# Designing a minibinder against a Cd(II)/Pb(II)-responsive transcriptional regulator

The target was a Cd(II)/Pb(II)-responsive transcriptional regulator from Thermodesulfobacteriota.

Target sequence: MKIGELAKKTGCKVVTIRYYEKEGLLAKPDRTDGNYRVYGSEDLERLEFIMHCRKHGMGLTEIKKLLAFRDNPQRDCTWVTDLINTHIDNVNTQIQSLEHLKSHLEHLRHRCQGGHSGKTCGIMQSLEDRALCCDACDRHQES

Starting 81-residue binder: NGEEERAFRIAFRALIAMMKIVRRNPNADDLEELAERAMKLYFQVEDFLMRDPNNSEQRYYQSTLESMMDELERMLDELAQ

Predicted complex (target, then binder):
């Protein structure tokens, strides 16, 4: 199939496919007598694998290492386990950041719970203060 | 990292300027060069956003680079006809 067909089948932009070829993530394509790049089922499967890894938040360097392992399998997969553990750690960091944000928003909500007056909204007061969230979180350090 | 952020911003501004030029007089070599430059910056933004997904400046870069790459792809398709 031609590059345009590969792009349509995968939802990957043509410029992205060319970039993956240049960076060595995709195999060197076969060429026709008309100088067109020709892709087979192996190229489709490889591109789908790359896109799947990207959806899991993997960088291109990590994907290159996974592809090299897949191309030349070895018994020792310790580095693959380390890669997955590093990715889990990154996800845990994101979860902690989101939990912190959630706690801040819950605090803001509590400032207005029970209030019925239109005079002063505790949420608006906290947002206008600007220092409430960042300073409170950072001020637990020893001075 | 301050040097890396400055280098990124310079490359991003240069990319915007080159986009304006190639829109007036597109040719395949320039469009492919710009697409490569845009893709390189795009993956730098993607890597940053994996660590800091709520960064509004990086999301602006992501959206802008995605738009540029779509435009470059359309222009390359038109020239290939």
């Amino acid at each position: 199939m031609k590059i345009g067909e590969l792009a349509k089948k995968t939802g990957c932009k043509v410029v992205t496919i060319r970039y993956y070829e240049k960076e060595g993530l995709l195999a060197k394509p076969d060429r026709t007598d008309g100088n067109y790049r020709v892709y087979g089922s192996e190229d489709l499967e490889r591109l789908e694998f790359i896109m799947h890894c990207r959806k899991h938040g993997m960088g291109l360097t990590e994907i290159k290492k996974l592809l090299a392992f897949r191309d030349n399998p070895q018994r020792d997969c310790t580095w693959v386990t380390d890669l997955i553990n590093t990715h889990i750690d990154n996800v845990n960091t994101q979860i902690q950041s989101l939990e912190h944000l959630k706690s801040h928003l819950e605090h803001l909500r509590h400032r207005c719970q029970g209030g019925h007056s239109g005079k002063t909204c505790g949420i608006m007061q906290s947002l206008e203060d600007r220092a409430l969230c960042c300073d409170a979180c950072d001020r637990h350090q020893e001075s | 990292n301050g040097e890396e952020e400055r280098a990124f911003r310079i490359a991003f501004r240069a990319l915007i300027a080159m986009m304006k030029i190639v829109r007036r007089n597109p040719n395949a070599d320039d469009l492919e060069e710009l697409a490569e430059r845009a893709m390189k910056l795009y993956f730098q933004v993607e890597d940053f956003l994996m660590r800091d997904p709520n960064n509004s400046e990086q999301r602006y870069y992501q959206s802008t680079l995605e738009s540029m790459m779509d435009e470059l792809e359309r222009m390359l398709d038109e020239l290939a006809q």

All structures and binding effects described here were computed, not measured in a laboratory.

## Helix 2 and the target's tyrosines

The first mutant combined E32R, A35T, F43T and D47Y, all on the binder's helix 2. Glu32 had grazed the target's Arg18, Ala35 had rested on its Val15, Phe43 had nestled among its Tyr19, Tyr20, Arg54 and Leu60, and Asp47 had formed a salt bridge with that same Arg54. Following these swaps, predicted binding was reduced, and the complex could not be modelled reliably. Trading a large aromatic ring for a small threonine was one plausible cause among several.

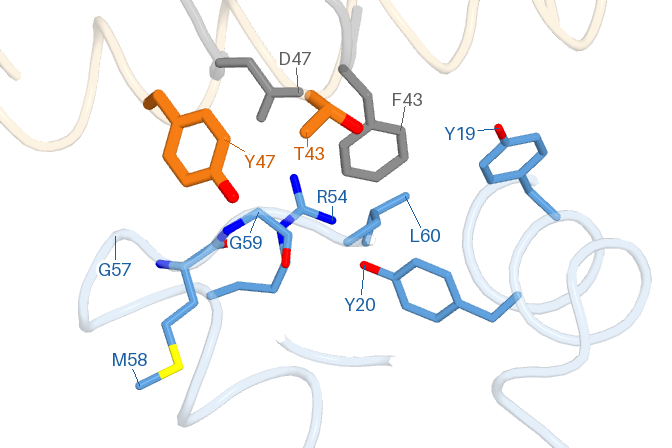
F43T and D47Y near the target's Tyr19, Tyr20, Arg54 and Leu60, with old side chains gray, new ones orange and target residues blue. Here and below, any dashes link polar atoms that lie close in one sampled model; only those that persist from model to model count as bonds in the text.

The starting design remained the template for F43Y and E46L, which changed that phenylalanine and a glutamate paired with the target's Arg54. The swaps were predicted to make it bind worse, again without a trustworthy placement. Leucine could not keep the salt bridge, and tyrosine's hydroxyl may have been awkward to bury.

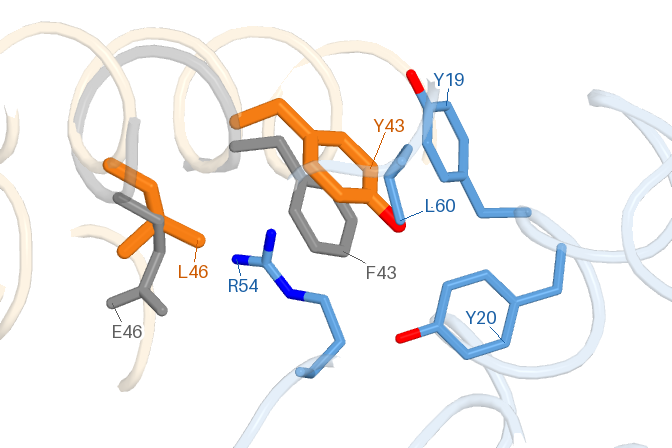
F43Y and E46L, laid onto the earlier pose, beside the target's Tyr19, Tyr20, Arg54 and Leu60.

Next came M39H and R51N. Met39 had lain against the target's Thr16 and Tyr19, while Arg51 had no consistent partner. The computed call was improved binding, and this mutant became the template. His39 kept methionine's neighbours, reached Val15 and hydrogen-bonded to Thr16, while Asn51 stayed unengaged. Elsewhere, the binder's Asp70 settled against the target's Lys13, Glu73 gained a hydrogen bond to the Val15 backbone, and Asp47 lost its salt bridge. A ring able both to pack and to hydrogen-bond probably suited this partly polar patch, although M39H was not tested alone.

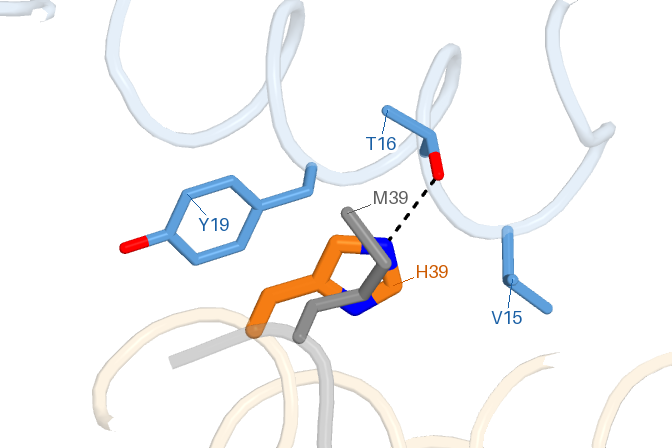
M39H beside the target's Val15, Thr16 and Tyr19.

## The patch from Lys13 to Arg18

D70N and E73M neutralized two acids on the binder's helix 3. Asp70 had paired with the target's Lys13, and Glu73 had touched Lys13, Val14 and Val15, hydrogen-bonding to the backbone of both valines. This mutant's predicted affinity sank far below the template's, and its position on the target became uncertain. Those valines begin a helix, where exposed backbone NH groups welcome a carboxylate. Methionine probably left them unsatisfied, while asparagine gave up the charge that complemented Lys13.

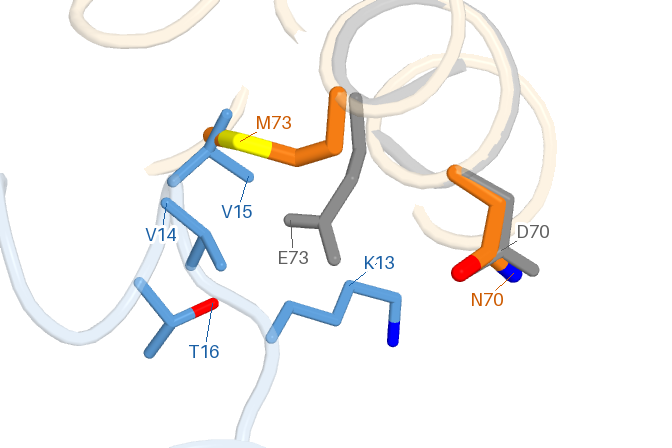
E73M and D70N, laid onto the earlier pose, near the target's Lys13, Val14, Val15 and Thr16.

E32L and N51Q replaced a glutamate now salt-bridged to the target's Arg18 and the idle asparagine. The prediction was a better binder, which became the template. Leu32 leaned against Arg18, and Gln51 just reached the target's Asn90. Arginine's hydrocarbon stretch offers a packing surface, which may explain why this exposed salt bridge was dispensable.

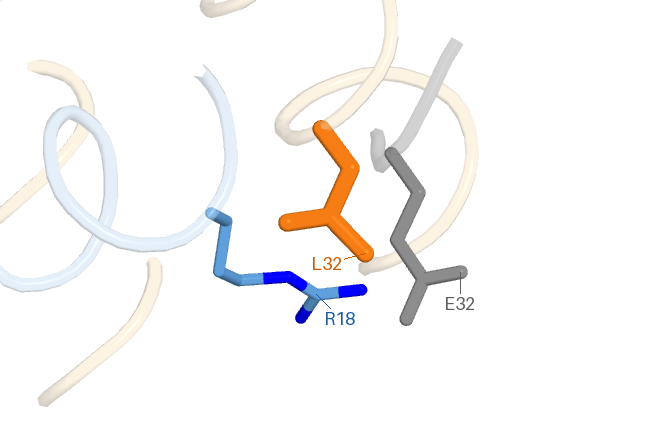
E32L beside the target's Arg18.

## The central contacts and their neighbours

F43I and E73I altered the binder's ring beside the target's tyrosines and its acid at the valine backbone. With these swaps, computed binding was sharply reduced, and no dependable complex emerged. Isoleucine offers neither a broad aromatic face nor a hydrogen-bond acceptor, so either swap could have been responsible.

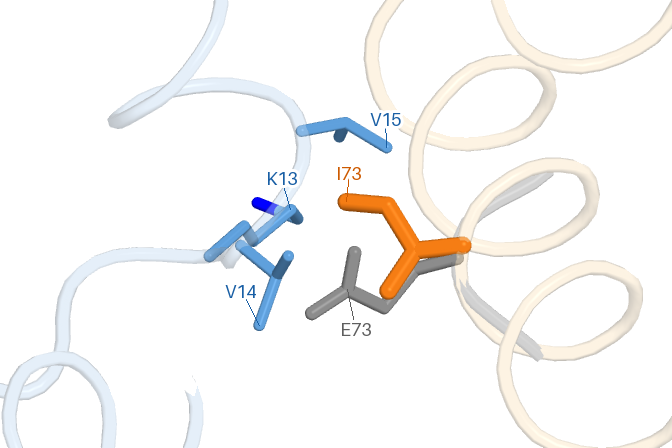
E73I, laid onto the earlier pose, near the target's Lys13, Val14 and Val15.

K40M and Y42E changed helix 2 residues that had only brushed the target, at Tyr19 and Arg54 respectively. They were predicted to make the design bind far worse, with no clear docking arrangement. Such light contacts did not explain so large a loss.

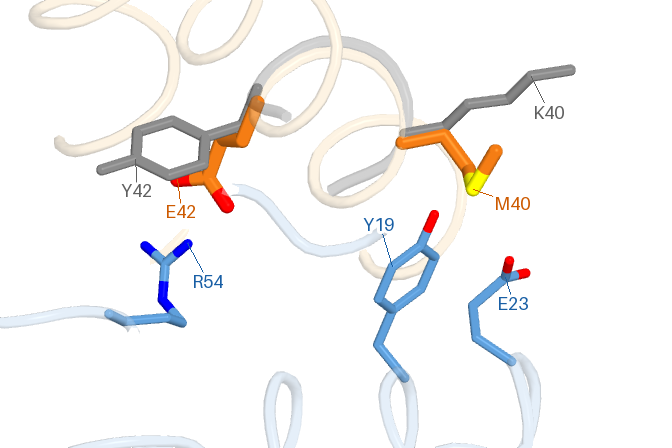
Y42E and K40M, laid onto the earlier pose, near the target's Tyr19, Glu23 and Arg54.

L32M and E46N replaced the leucine on the target's Arg18 and the glutamate bridged to its Arg54. The modelled verdict was greatly weakened binding. Met32 still lay against Arg18, but the shorter, neutral Asn46 only skimmed Arg54, making the lost salt bridge the likelier cause.

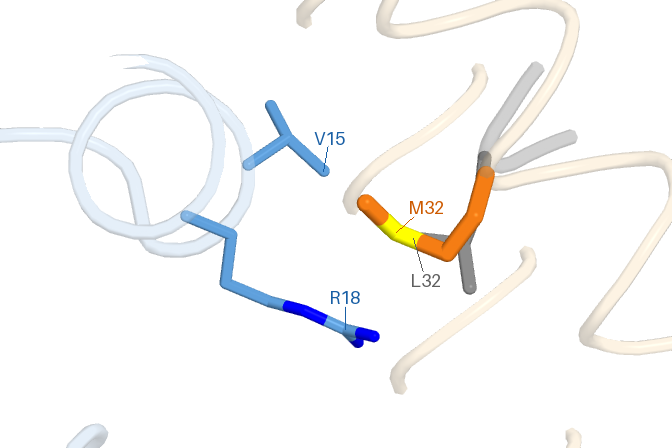
L32M near the target's Val15 and Arg18.

F43Y returned alongside E46A, again changing the ring among the target's tyrosines and the partner of its Arg54. Expected affinity fell far below the template's, and the binder could not be placed with confidence. Alanine removed the charge just as leucine had. Since F43Y always accompanied a lost Glu46, the hydroxyl's own cost remained unknown.

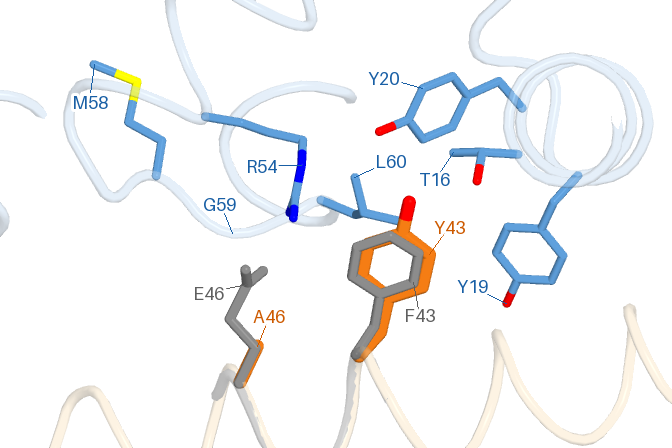
F43Y and E46A, laid onto the earlier pose, near the target's Tyr19, Tyr20, Arg54 and Leu60.

E46D and E73W changed the glutamates facing the target's Arg54 and its valine backbone. The result was a much worse predicted binder, lacking a credible pose. Aspartate may have been too short to reach Arg54, but a bulky tryptophan unable to accept the backbone hydrogen bonds could have accounted for the loss alone.

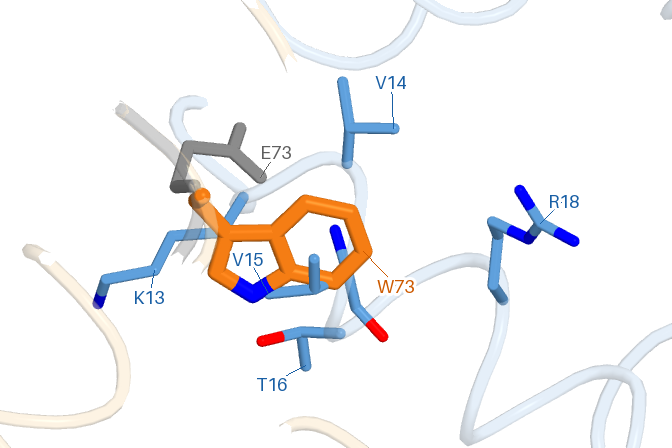
E73W, laid onto the earlier pose, near the target's Lys13, Val14, Val15 and Arg18.

## The rim of the interface

K40R, Y42H, N54Q and L76I changed binder residues that had lightly touched the target's Tyr19, Arg54, Ser97 and Val15, respectively. After these swaps, predicted binding dropped steeply and the docking was unreliable. The contacts offered no clear reason, although this was the second large loss involving Lys40 and Tyr42.

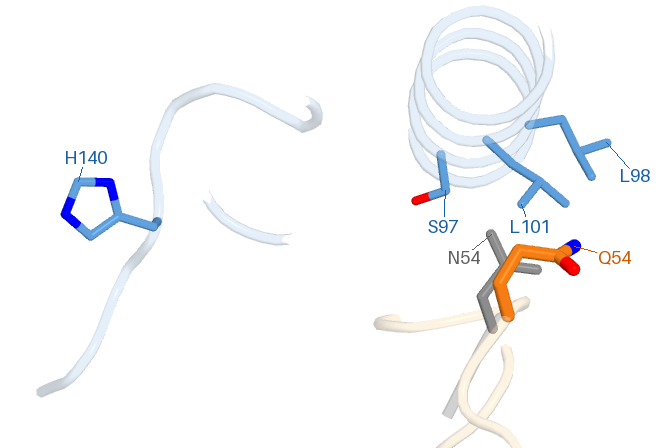
N54Q near the target's Ser97, Leu98 and Leu101.

L76Y and D77Q lay on helix 3, where Leu76 had grazed the target's Val15 and Asp77 had made no lasting contact. The pair was predicted to make the design bind better and was carried forward. Tyr76 covered both Val14 and Val15 of the target, and Gln77 brushed Val14. The larger ring probably buried hydrophobic surface that leucine had left exposed.

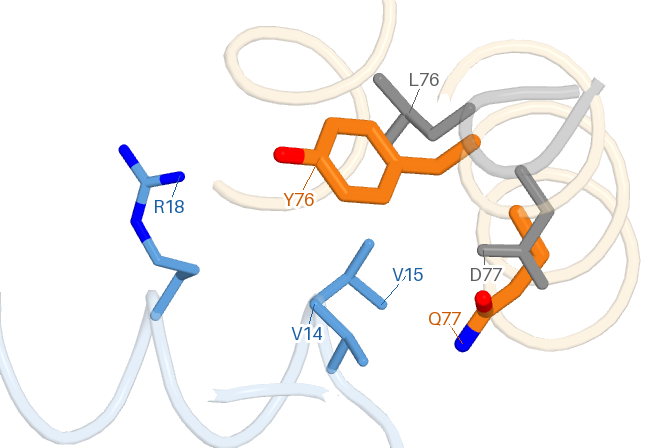
L76Y and D77Q near the target's Val14, Val15 and Arg18.

The next mutant carried G2R and E36G. Gly2, on helix 1, had not engaged the target, whereas Glu36 had lain against its Tyr19 and Lys22, forming a salt bridge with the lysine. The computed call was much weaker binding. Arg2 found no partner and Gly36 only grazed Tyr19, although the binder's Met50 gained contact with the target's Gly57 and Tyr76 hydrogen-bonded to Arg18. Losing the bridge and placing flexible glycine in a helix might have hurt in this template, but the pairing left the cause unsettled.

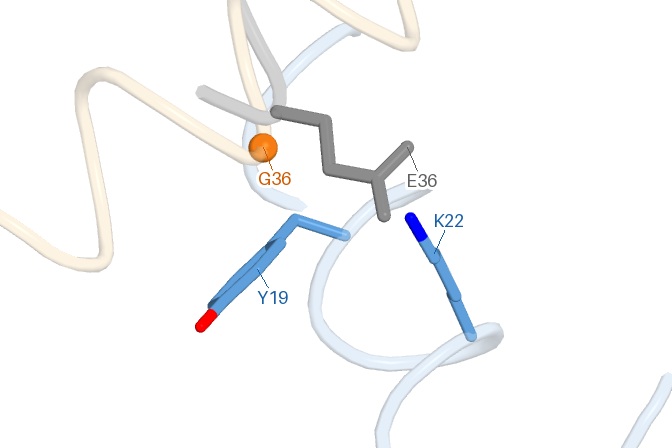
E36G near the target's Tyr19 and Lys22.

## The binder's loop and helix 3

N54L, L65A, S67A and E73D came together. The binder's loop residue Asn54 had by now formed a hydrogen bond with the target's Ser97, Leu65 and Ser67 had no regular partners, and Glu73 held the valine backbone. Predicted affinity rose above the template's, so this mutant took its place.

Leu54 lay against the target's Ser97 and Leu101, and the alanines stayed out of contact. Asp73 kept the backbone hydrogen bonds while touching Lys13 and Val15. The binder's Met50 and Gln51 engaged the target's Asn90, the latter through a hydrogen bond, and Tyr76 hydrogen-bonded to Arg18. No swap could be credited alone, but the added hydrophobic contact may have helped, and position 73 appeared to need a carboxylate more than a particular length.

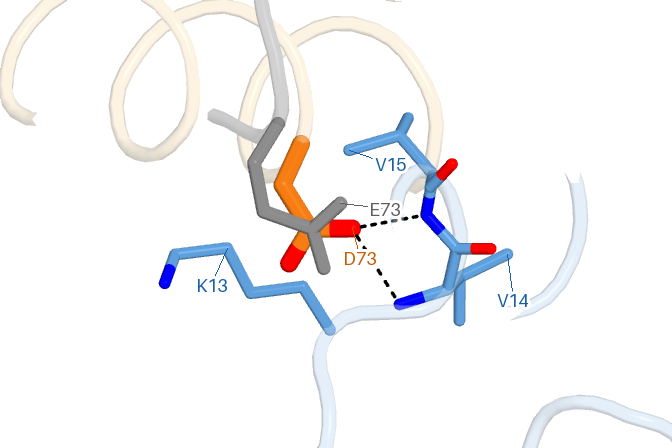
E73D beside the target's Lys13, Val14 and Val15.

## The flanks of helix 2, and helix 1

E36G was tried on this template with D47E. Glu36 still contacted the target's Tyr19 and Lys22, and Asp47 lightly touched its Gly59 and Thr61. Following the swaps, predicted binding was essentially unaltered, and the template was kept. Gly36 again only grazed Tyr19, while Glu47 had no stable partner. The Lys22 salt bridge was therefore not always necessary, perhaps because this template had more support elsewhere.

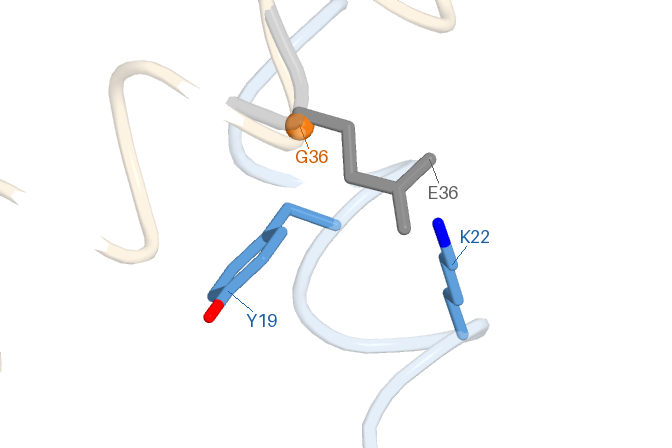
E36G beside the target's Tyr19 and Lys22.

G2R and M50K changed the unengaged glycine and a methionine resting on the target's Asn90. The mutant was expected to bind about as well as the template and was not adopted. Arg2 remained free, and Lys50 formed a salt bridge with the target's Glu62, apparently trading one modest contact for another.

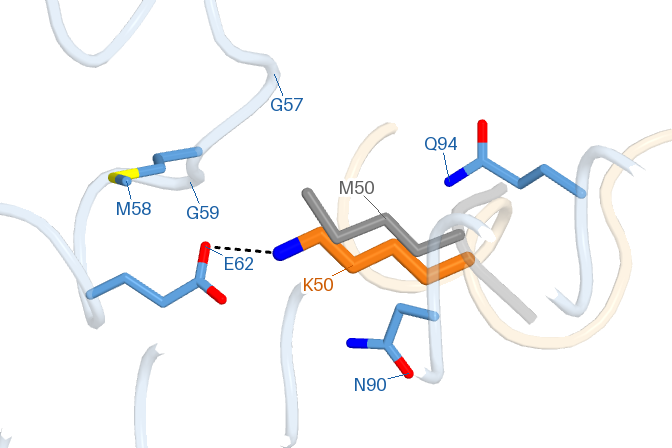
M50K near the target's Gly57, Glu62, Asn90 and Gln94.

G2R and E4I changed helix 1 residues that had no persistent contact with the target. The computed call was little change, so the template stood. Neither new side chain engaged the target, consistent with this end of the binder lying outside the interface.

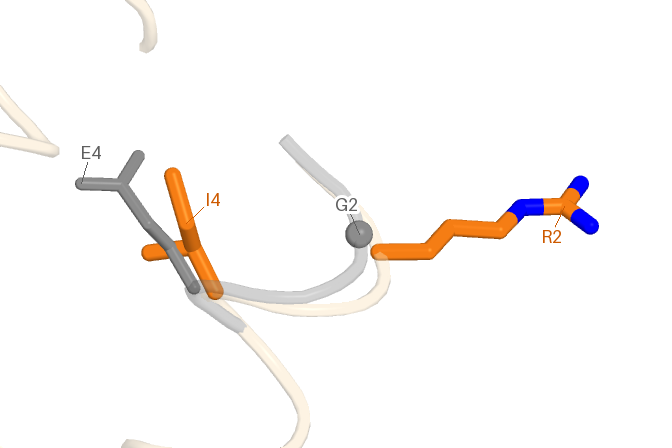
G2R and E4I, with no target residue close enough to be drawn.

## What the target wants from a binder

The best design carried E32L, M39H, R51Q, N54L, L65A, S67A, E73D, L76Y and D77Q. It was predicted to bind far better than the starting design, with a confidently modelled interface.

Final binder: NGEEERAFRIAFRALIAMMKIVRRNPNADDLLELAERAHKLYFQVEDFLMQDPLNSEQRYYQSTAEAMMDELDRMYQELAQ

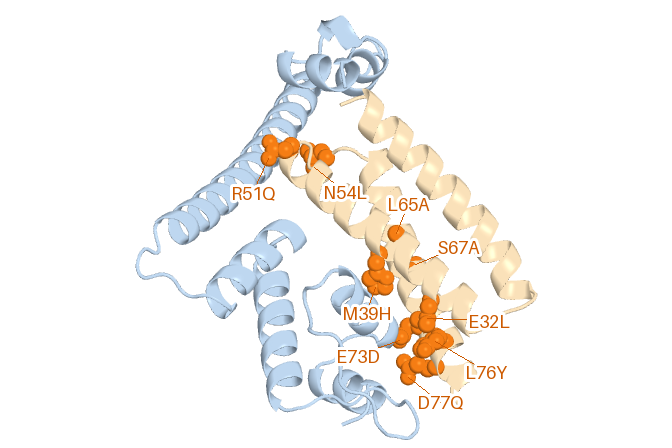
The final complex, with the target pale blue, the binder pale orange and side chains that differ from the start as orange spheres.

Although every swap was judged in combination, the predictions favor a consistent core. On helix 2, they favor phenylalanine at 43 among the target's Tyr19, Tyr20, Arg54 and Leu60, glutamate at 46 opposite Arg54, and histidine at 39 to pack and hydrogen-bond at Thr16. On helix 3, they favor an acid at 70 for the target's Lys13 and a carboxylate at 73 for the backbone of Val14 and Val15.

Around that core, they favor added packing: Leu32 on the target's Arg18, Tyr76 and Gln77 at its valines, and the loop's Pro53 and Leu54 near its Ser97, with Gln51 hydrogen-bonding to Asn90. Positions 47 and 50 and the start of helix 1 looked more permissive, while the value of Glu36 seemed to depend on context. The predictions argue against replacing Phe43 or Glu46, putting a hydrophobic side chain at 73, or assuming that Lys40 and Tyr42 are free to change because their contacts look slight.